# Designing a minibinder for a hemerythrin-like protein

The target is a hemerythrin-like domain-containing protein from Bacteroidota.

Target sequence: MSQTTLSEKRVHMADLHSDHQLWLNTLRFCKDEIGIFDKRMEDIARRNTGREVMAELEHFQNRYIREREVIDELRHDIKQHENHLEKFAMDHPVASDHVLFTDHQGLRDRIHTFEKLYHELKVEFMRWLADRM

Starting binder: MIDELIEAYENQDMRAIHRILDDIADRAVRGELSDETLRRAQSMVEILSDGIALLLRRRRASQ

The predicted pose of the binder on its target:
């Protein structure tokens, strides 16, 4: 039973690391994607767009600024958690830290919330582009 | 049609993207799309082209 618990623990730690890499890759993609949307919005602004459409455009620009801030905060917190995980594994090769797993679940919830809200923003934005442009 | 294309992009469903773009092109050649629909499709294709290039770059990096 002790052997099974150690094997299960090693698999669980690898899963946490794998999650961190997946989340960092996802966030990098989202940040690059916002860069594409920002460039598109700048091009629209240069076309001497009417006042009403410009107000709507500025609203989307501000929402994507907020998303960049969320992305940067999440990336920072994931990297800090990855550092803690690596340090813990080095110092305690057979022990488990319940706080590390609890903090990981908190990060997972924040990533899920970000993905949901960012998806909704993108769909709204792309529909707005189709309607106004 | 445009909503379907947005959904396909968000799901990273390359087969659906390809099918929808083919249908748009086919209808355009037959003169079945209004000028407004064509402008909307062009706008979406422009942003999707950059987004698809980004997706392909990400898949290569994760391999």
């Amino acid at each position: 039973m002790s052997q099974t618990t150690l094997s299960e623990k090693r698999v669980h730690m690898a899963d946490l690391h794998s999650d961190h890499q997946l989340w960092l890759n996802t966030l990098r993609f989202c940040k690059d994607e916002i860069g594409i949307f920002d460039k598109r919005m700048e091009d629209i602004a240069r076309r001497n767009t009417g006042r009403e459409v410009m107000a709507e455009l500025e609203h989307f620009q501000n929402r994507y600024i907020r998303e960049r801030e969320v992305i940067d905060e999440l990336r920072h917190d994931i990297k800090q958690h990855e550092n803690h995980l690596e340090k813990f594994a080095m110092d305690h090769p057979v022990a488990s830290d319940h706080v590390l797993f609890t903090d990981h679940q908190g990060l997972r919830d924040r990533i899920h919330t970000f993905e949901k809200l960012y998806h909704e923003l993108k769909v709204e934005f792309m529909r707005w582009l189709a309607d106004r442009m | 049609m445009i909503d379907e294309l947005i959904e396909a992009y968000e799901n990273q469903d390359m087969r659906a993207i390809h099918r929808i773009l083919d249908d748009i092109a086919d209808r355009a050649v037959r003169g079945e799309l209004s000028d407004e629909t064509l402008r909307r499709a062009q706008s979406m294709v422009e942003i999707l082209s950059d987004g698809i290039a980004l997706l392909l770059r990400r898949r290569r990096a994760s391999q």

All structures and binding effects here are computed rather than measured.

## Candidate 1

What do arginine in place of Ala53 and methionine in place of Leu55 do to the starting binder's interaction with the target?

Prediction: They tighten it. Binder Met55 keeps leucine's contact with target Phe29, perhaps fitting the ring more flexibly, while position 53 makes no lasting contact either way. Binder Ile47 also gains target Leu129. Neither substitution can be credited alone, and both enter the incumbent, the best design so far.

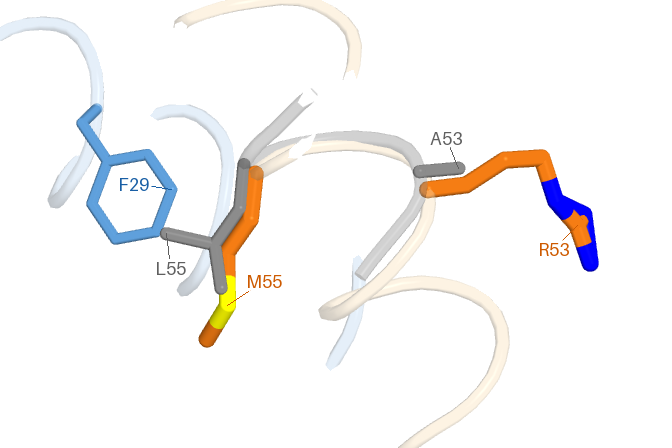
Methionine replacing Leu55 and arginine replacing Ala53, with target Phe29; old side chains are gray, new ones orange and target residues blue. Only one of the repeated predictions is pictured each time, with dashes for its possible hydrogen bonds; the description keeps to bonds found in a majority of the models.

## Candidate 2

Are asparagine in place of Leu48 and lysine in place of Arg58 likely to strengthen the incumbent's binding?

Prediction: No, they probably weaken it greatly. Binder Leu48 grazes target Met126 and binder Arg58 rests against target Phe29, but the candidate cannot be reliably placed. Polar asparagine may disrupt the binder's own packing.

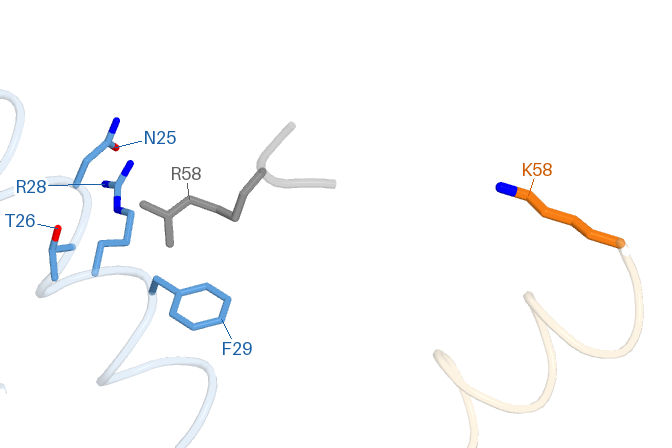
Lysine replacing Arg58, overlaid on the incumbent's pose, with target Thr26 and Phe29.

## Candidate 3

Tighter or looser binding with arginine in place of Glu10 and methionine in place of Arg40 in the binder?

Prediction: Much looser. In the incumbent, Glu10 forms a salt bridge with target Lys122, and binder Arg40 touches target Ala130. No dependable binding arrangement emerges for the candidate, possibly because Arg10 repels that lysine.

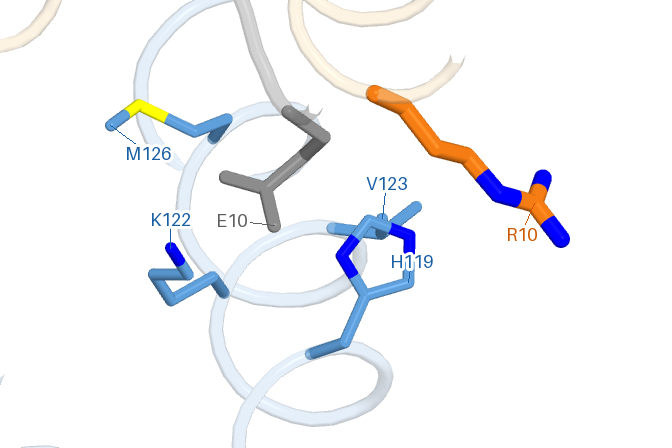
Arginine replacing Glu10, with target His119, Lys122 and Met126.

## Candidate 4

Is it true that alanine in place of Glu10 and glutamine in place of Arg40 would leave the incumbent's binding unaffected?

Prediction: No, binding would rise. Binder Ala10 still touches target His119. It gives up the salt bridge to target Lys122 but removes a negative charge near target Glu33, plausibly easing repulsion. Binder Gln40 keeps target Ala130, while binder Glu7 gains target Val123 and Arg127, and binder Gln12 gains target Phe29. Both substitutions carry forward.

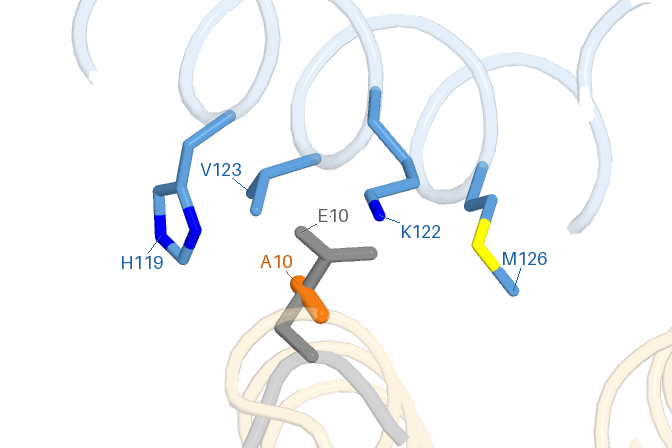
Alanine replacing Glu10, with target His119, Lys122 and Met126.

## Candidate 5

Could you tell me whether valine in place of Gln12 and aspartate in place of Glu46 tend to improve or spoil the incumbent's binding?

Prediction: They tend to spoil it. Binder Val12 loses target Phe29, and the shorter Asp46 only brushes target Arg40, where glutamate forms a salt bridge. Which change matters is unresolved.

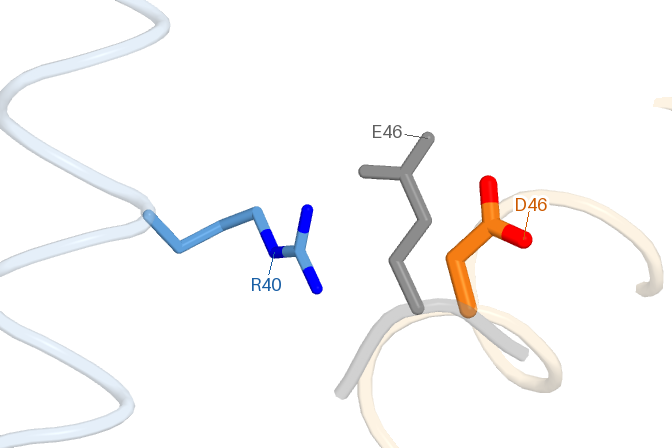
Aspartate replacing Glu46, with target Arg40.

## Candidate 6

Does phenylalanine in place of Tyr9 hurt or help the binder's hold on the target?

Prediction: It hurts badly. The ring still meets target Met126, but without the hydroxyl it cannot hydrogen-bond to target Glu33. That bond appears to be an anchor, since contacts along the binder's third helix disappear too.

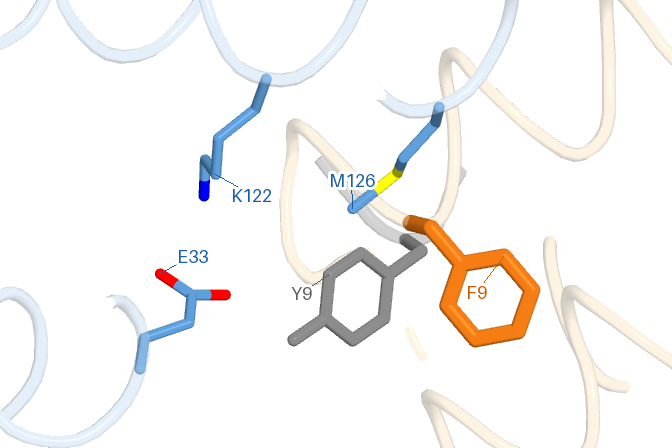
Phenylalanine replacing Tyr9, with target Glu33 and Met126.

## Candidate 7

What does phenylalanine in place of binder Leu48 do to the interaction?

Prediction: It loosens it. Either side chain only skims target Met126, and binder Met44 loses target Ala130. The bulkier ring may disturb neighboring packing while adding nothing to the interface.

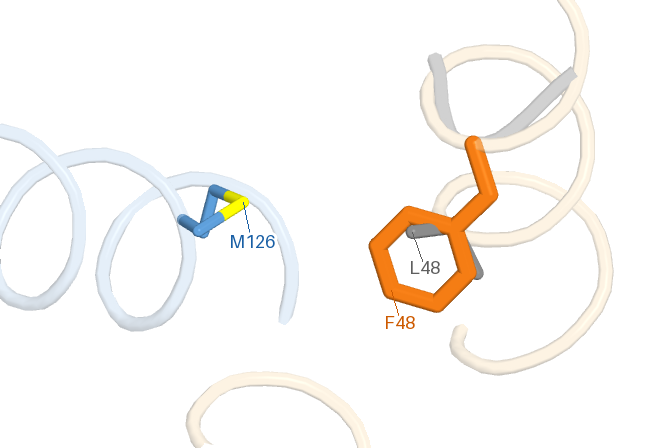
Phenylalanine replacing Leu48, with target Met126.

## Candidate 8

Is leucine in place of binder Ile2 likely to strengthen binding?

Prediction: No, it probably weakens it. A faint contact with target Ala130 vanishes, and binder Met44 shifts from target Leu129 and Ala130 to Met126. This suggests an indirect effect through helix packing.

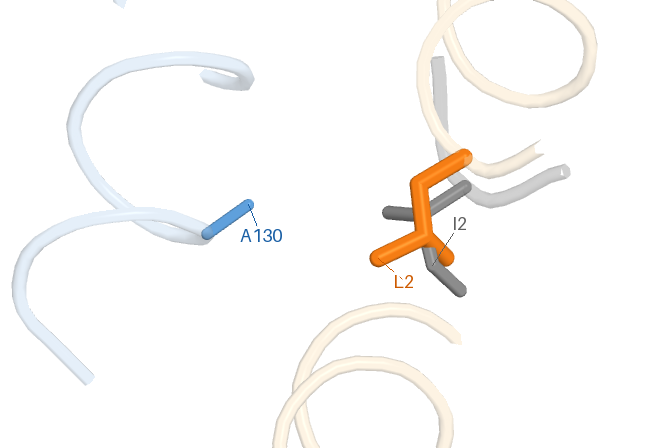
Leucine replacing Ile2, with target Ala130.

## Candidate 9

Tighter or looser binding with leucine in place of both Ile6 and Glu7 in the binder?

Prediction: Far looser. Binder Ile6 nestles among target Val123, Met126 and Arg127, and binder Glu7 pairs with that arginine's charge. The candidate's position on the target is uncertain; altered shape, lost charge or both could be responsible.

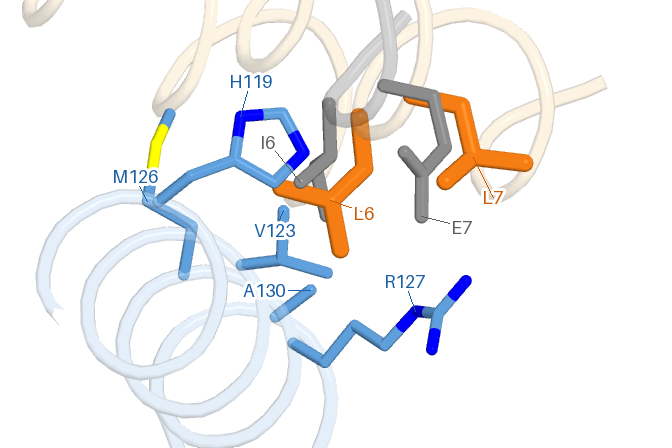
Leucines replacing Ile6 and Glu7, overlaid on the incumbent's pose, with target Val123, Met126 and Arg127.

## Candidate 10

Would aspartate in place of Ser43 and glycine in place of Asp50 leave the incumbent's binding unaffected?

Prediction: No, binding would drop sharply. Serine's hydrogen bond to target Arg40 disappears, as does binder Glu46's salt bridge to it. Glycine scarcely reaches target Ile36, which aspartate lies against, and may also destabilize the helix.

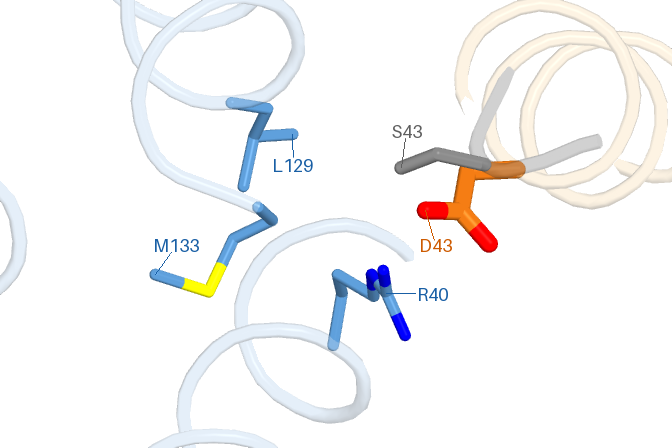
Aspartate replacing Ser43, with target Arg40 and Met133.

## Candidate 11

Does leucine in place of binder Met44 tend to improve or spoil binding?

Prediction: It tends to improve it. Methionine contacts target Leu129 and Ala130, whereas leucine contacts Met126 and Leu129. Binder Ile47 also reaches target Leu129. The branched side chain seems to fit this hydrophobic patch better, even though binder Glu46 now approaches the like-charged target Asp43. This candidate becomes the incumbent.

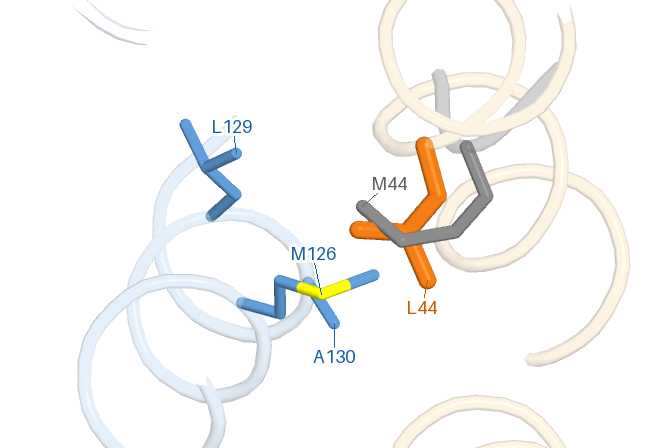
Leucine replacing Met44, with target Met126, Leu129 and Ala130.

## Candidate 12

Does tryptophan in place of both Gln40 and Glu46 hurt or help the incumbent's binding?

Prediction: It hurts greatly. Binder Trp40 trades target Ala130 for Ile44, Leu129, Arg132 and Met133, while binder Trp46 meets target Arg40 without a salt bridge. Binder Glu7 and Gln12 lose contacts, suggesting that the large rings shift the whole binder.

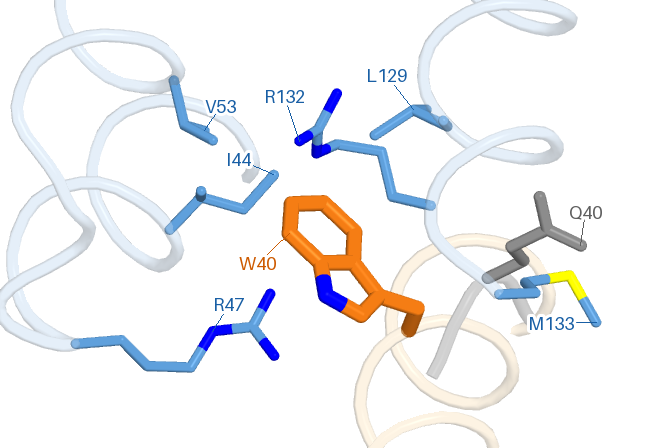
Tryptophan replacing Gln40, the incumbent overlaid on the new pose, with target Ile44, Leu129, Arg132 and Met133.

## Candidate 13

What do glutamate in place of Ser43 and tyrosine in place of Arg57 do to the binder's interaction?

Prediction: They loosen it severely. Binder Ser43 touches target Met133 and hydrogen-bonds through its backbone to target Arg40; glutamate merely grazes that arginine. Position 57 has no steady partner either way, so a poor fit at 43 is plausible, though not isolated.

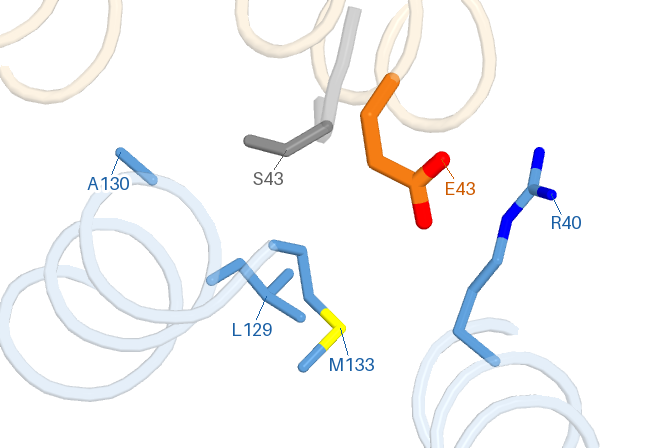
Glutamate replacing Ser43, with target Arg40 and Met133.

## Candidate 14

Is phenylalanine in place of binder Ile47 likely to strengthen binding?

Prediction: No, it probably weakens it. The ring keeps target Phe37, Arg40 and Leu129 and adds Ile44 and Phe125. However, binder Ser43 loses its bond to target Arg40, and binder Leu44 loses target Leu129. The extra reach apparently comes at its neighbors' expense.

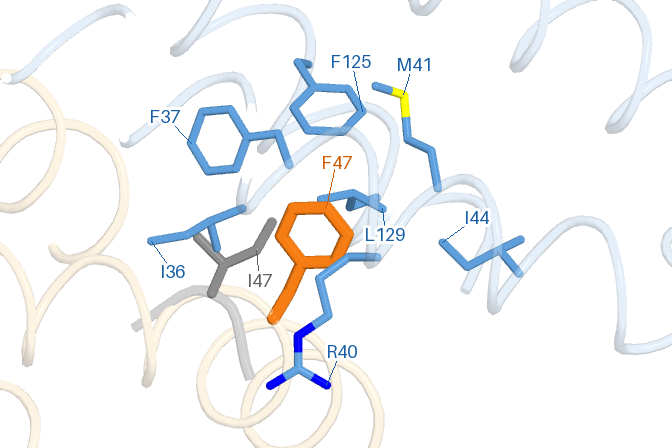
Phenylalanine replacing Ile47, with target Phe37, Arg40, Phe125 and Leu129.

## Candidate 15

Tighter or looser binding with alanine in place of binder Tyr9?

Prediction: Much looser. Like phenylalanine, alanine keeps target Met126 but loses Glu33. Binder Gln12 picks up a hydrogen bond to that glutamate, seemingly a poor substitute for tyrosine's.

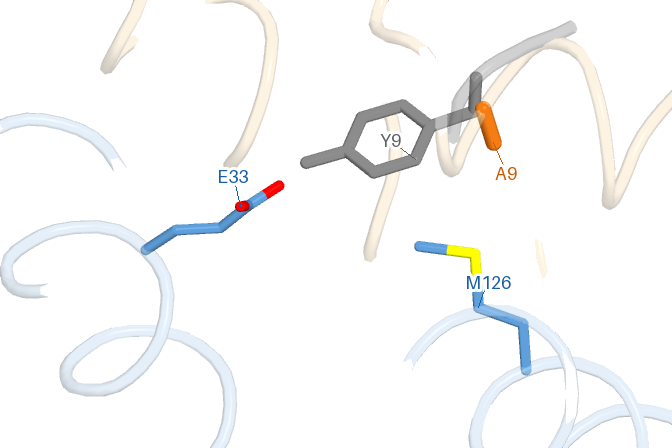
Alanine replacing Tyr9, with target Glu33 and Met126.

## Candidate 16

Is it true that isoleucine in place of Ser43 and glutamate in place of Ile47 would leave the incumbent's binding unaffected?

Prediction: No, binding would fall steeply. Binder Ile43 touches target Leu129 and Met133 but lacks the hydrogen bond to target Arg40. Binder Glu47 gains a salt bridge to that arginine and loses target Leu129. Placing a charge beside target Phe37 may cost more than the bridge returns.

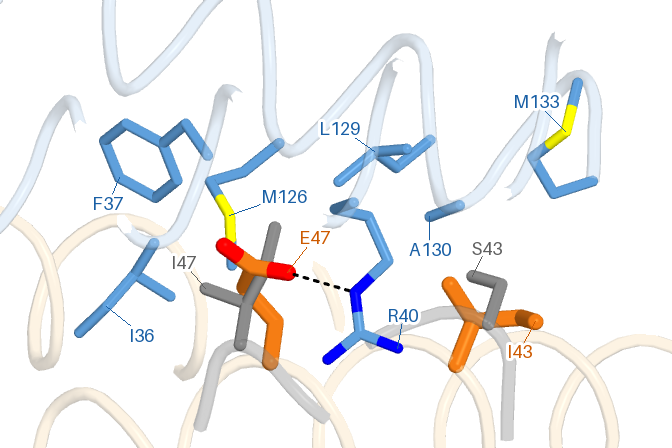
Glutamate replacing Ile47 and isoleucine replacing Ser43, with target Phe37, Arg40, Leu129 and Met133.

## Candidate 17

Could you say whether tryptophan in place of binder Leu54 tends to improve or spoil binding?

Prediction: It tends to spoil it badly. Tryptophan keeps target Phe29, Asp32 and Ile36 but loses Glu33. Binder Glu7 and Tyr9 also lose contacts, so the ring is probably too large to fit without displacing the binder.

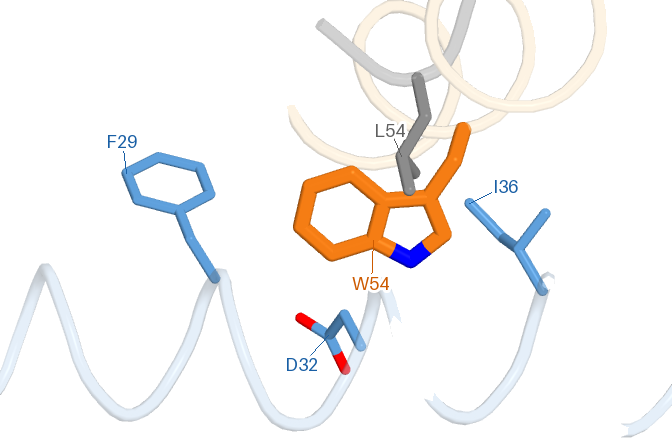
Tryptophan replacing Leu54, the incumbent overlaid on the new pose, with target Phe29, Asp32 and Ile36.

## Candidate 18

Do phenylalanine in place of Glu46 and leucine in place of Arg58 hurt or help the incumbent's binding?

Prediction: Neither, so the incumbent stays. Binder position 46 loses both its salt bridge to target Arg40 and its unfavorable closeness to target Asp43, changes that may offset each other. Binder Leu58 lacks arginine's hydrogen bond to target Thr26 and hardly reaches Phe29.

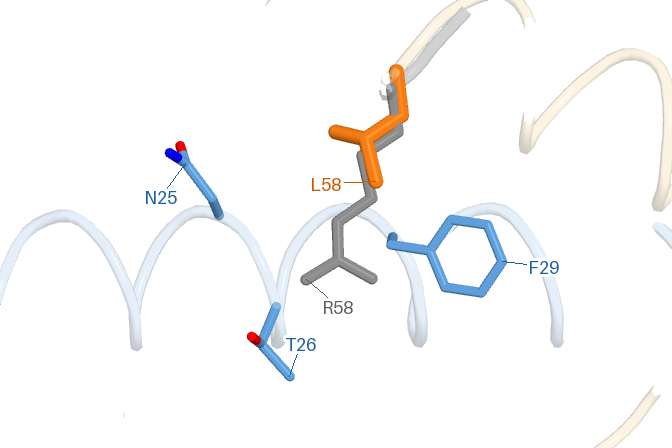
Leucine replacing Arg58, with target Thr26 and Phe29.

## Candidate 19

What do tyrosine in place of Gln40 and isoleucine in place of Asp50 do to the binder's interaction?

Prediction: They loosen it greatly. The incumbent's residues lie against target Ala130 and Ile36, respectively. The candidate yields no trustworthy complex, so contacts cannot explain the loss.

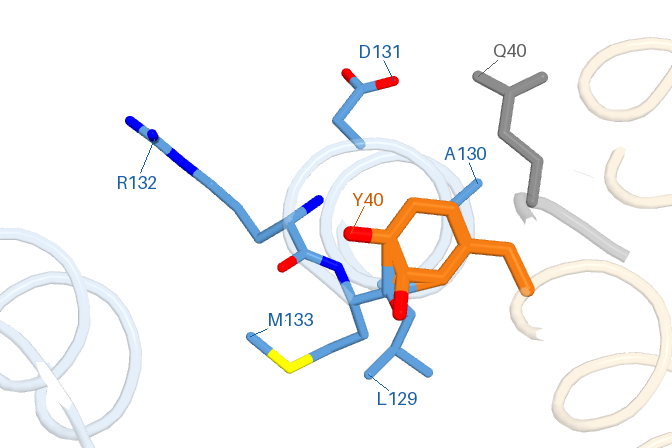
Tyrosine replacing Gln40, with target Leu129, Ala130 and Met133.

## What does this target want from a binder?

The best design is candidate 11, predicted to bind far better than the start. It carries Ala10, Gln40, Leu44, Arg53 and Met55.

Final binder: MIDELIEAYANQDMRAIHRILDDIADRAVRGELSDETLRQAQSLVEILSDGIRLMLRRRRASQ

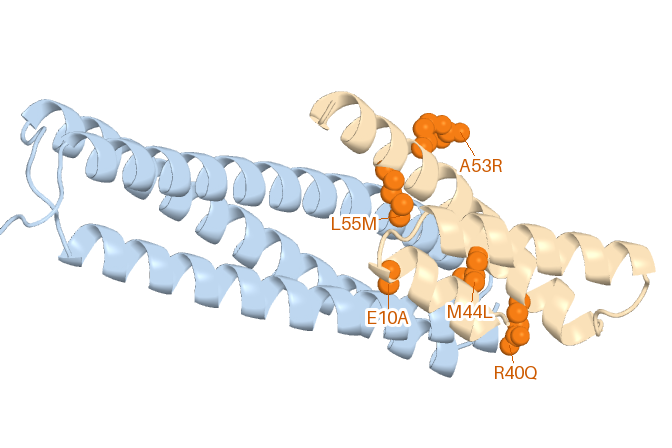
The final complex, with the target pale blue, the binder pale orange and side chains that differ from the start as orange spheres.

On the binder's first helix, the predictions favor Tyr9 with its hydroxyl on target Glu33, Ile6 against target Val123 and Met126, and acidic residues at 3 and 7 facing target Arg127. A small, neutral residue at 10 does well when paired with glutamine at 40.

On the third helix, they favor medium-sized hydrophobic side chains: Leu44 against target Met126 and Leu129, Ile47 against target Phe37 and Leu129, and Leu54 and Met55 against target Phe29. They also support keeping small, polar Ser43 beside target Arg40 and Asp50 beside target Ile36, although that evidence comes from paired substitutions. Binder Glu46 and Arg58 appear replaceable, at least together.

The predictions disfavor removing the Tyr9 hydroxyl and putting bulky aromatic rings at binder positions 47, 48 or 54. Less certainly, they disfavor rings at 40 and acids at 43 or 47. A side chain that reaches more of the target can still lower predicted binding, apparently by unsettling its neighbors.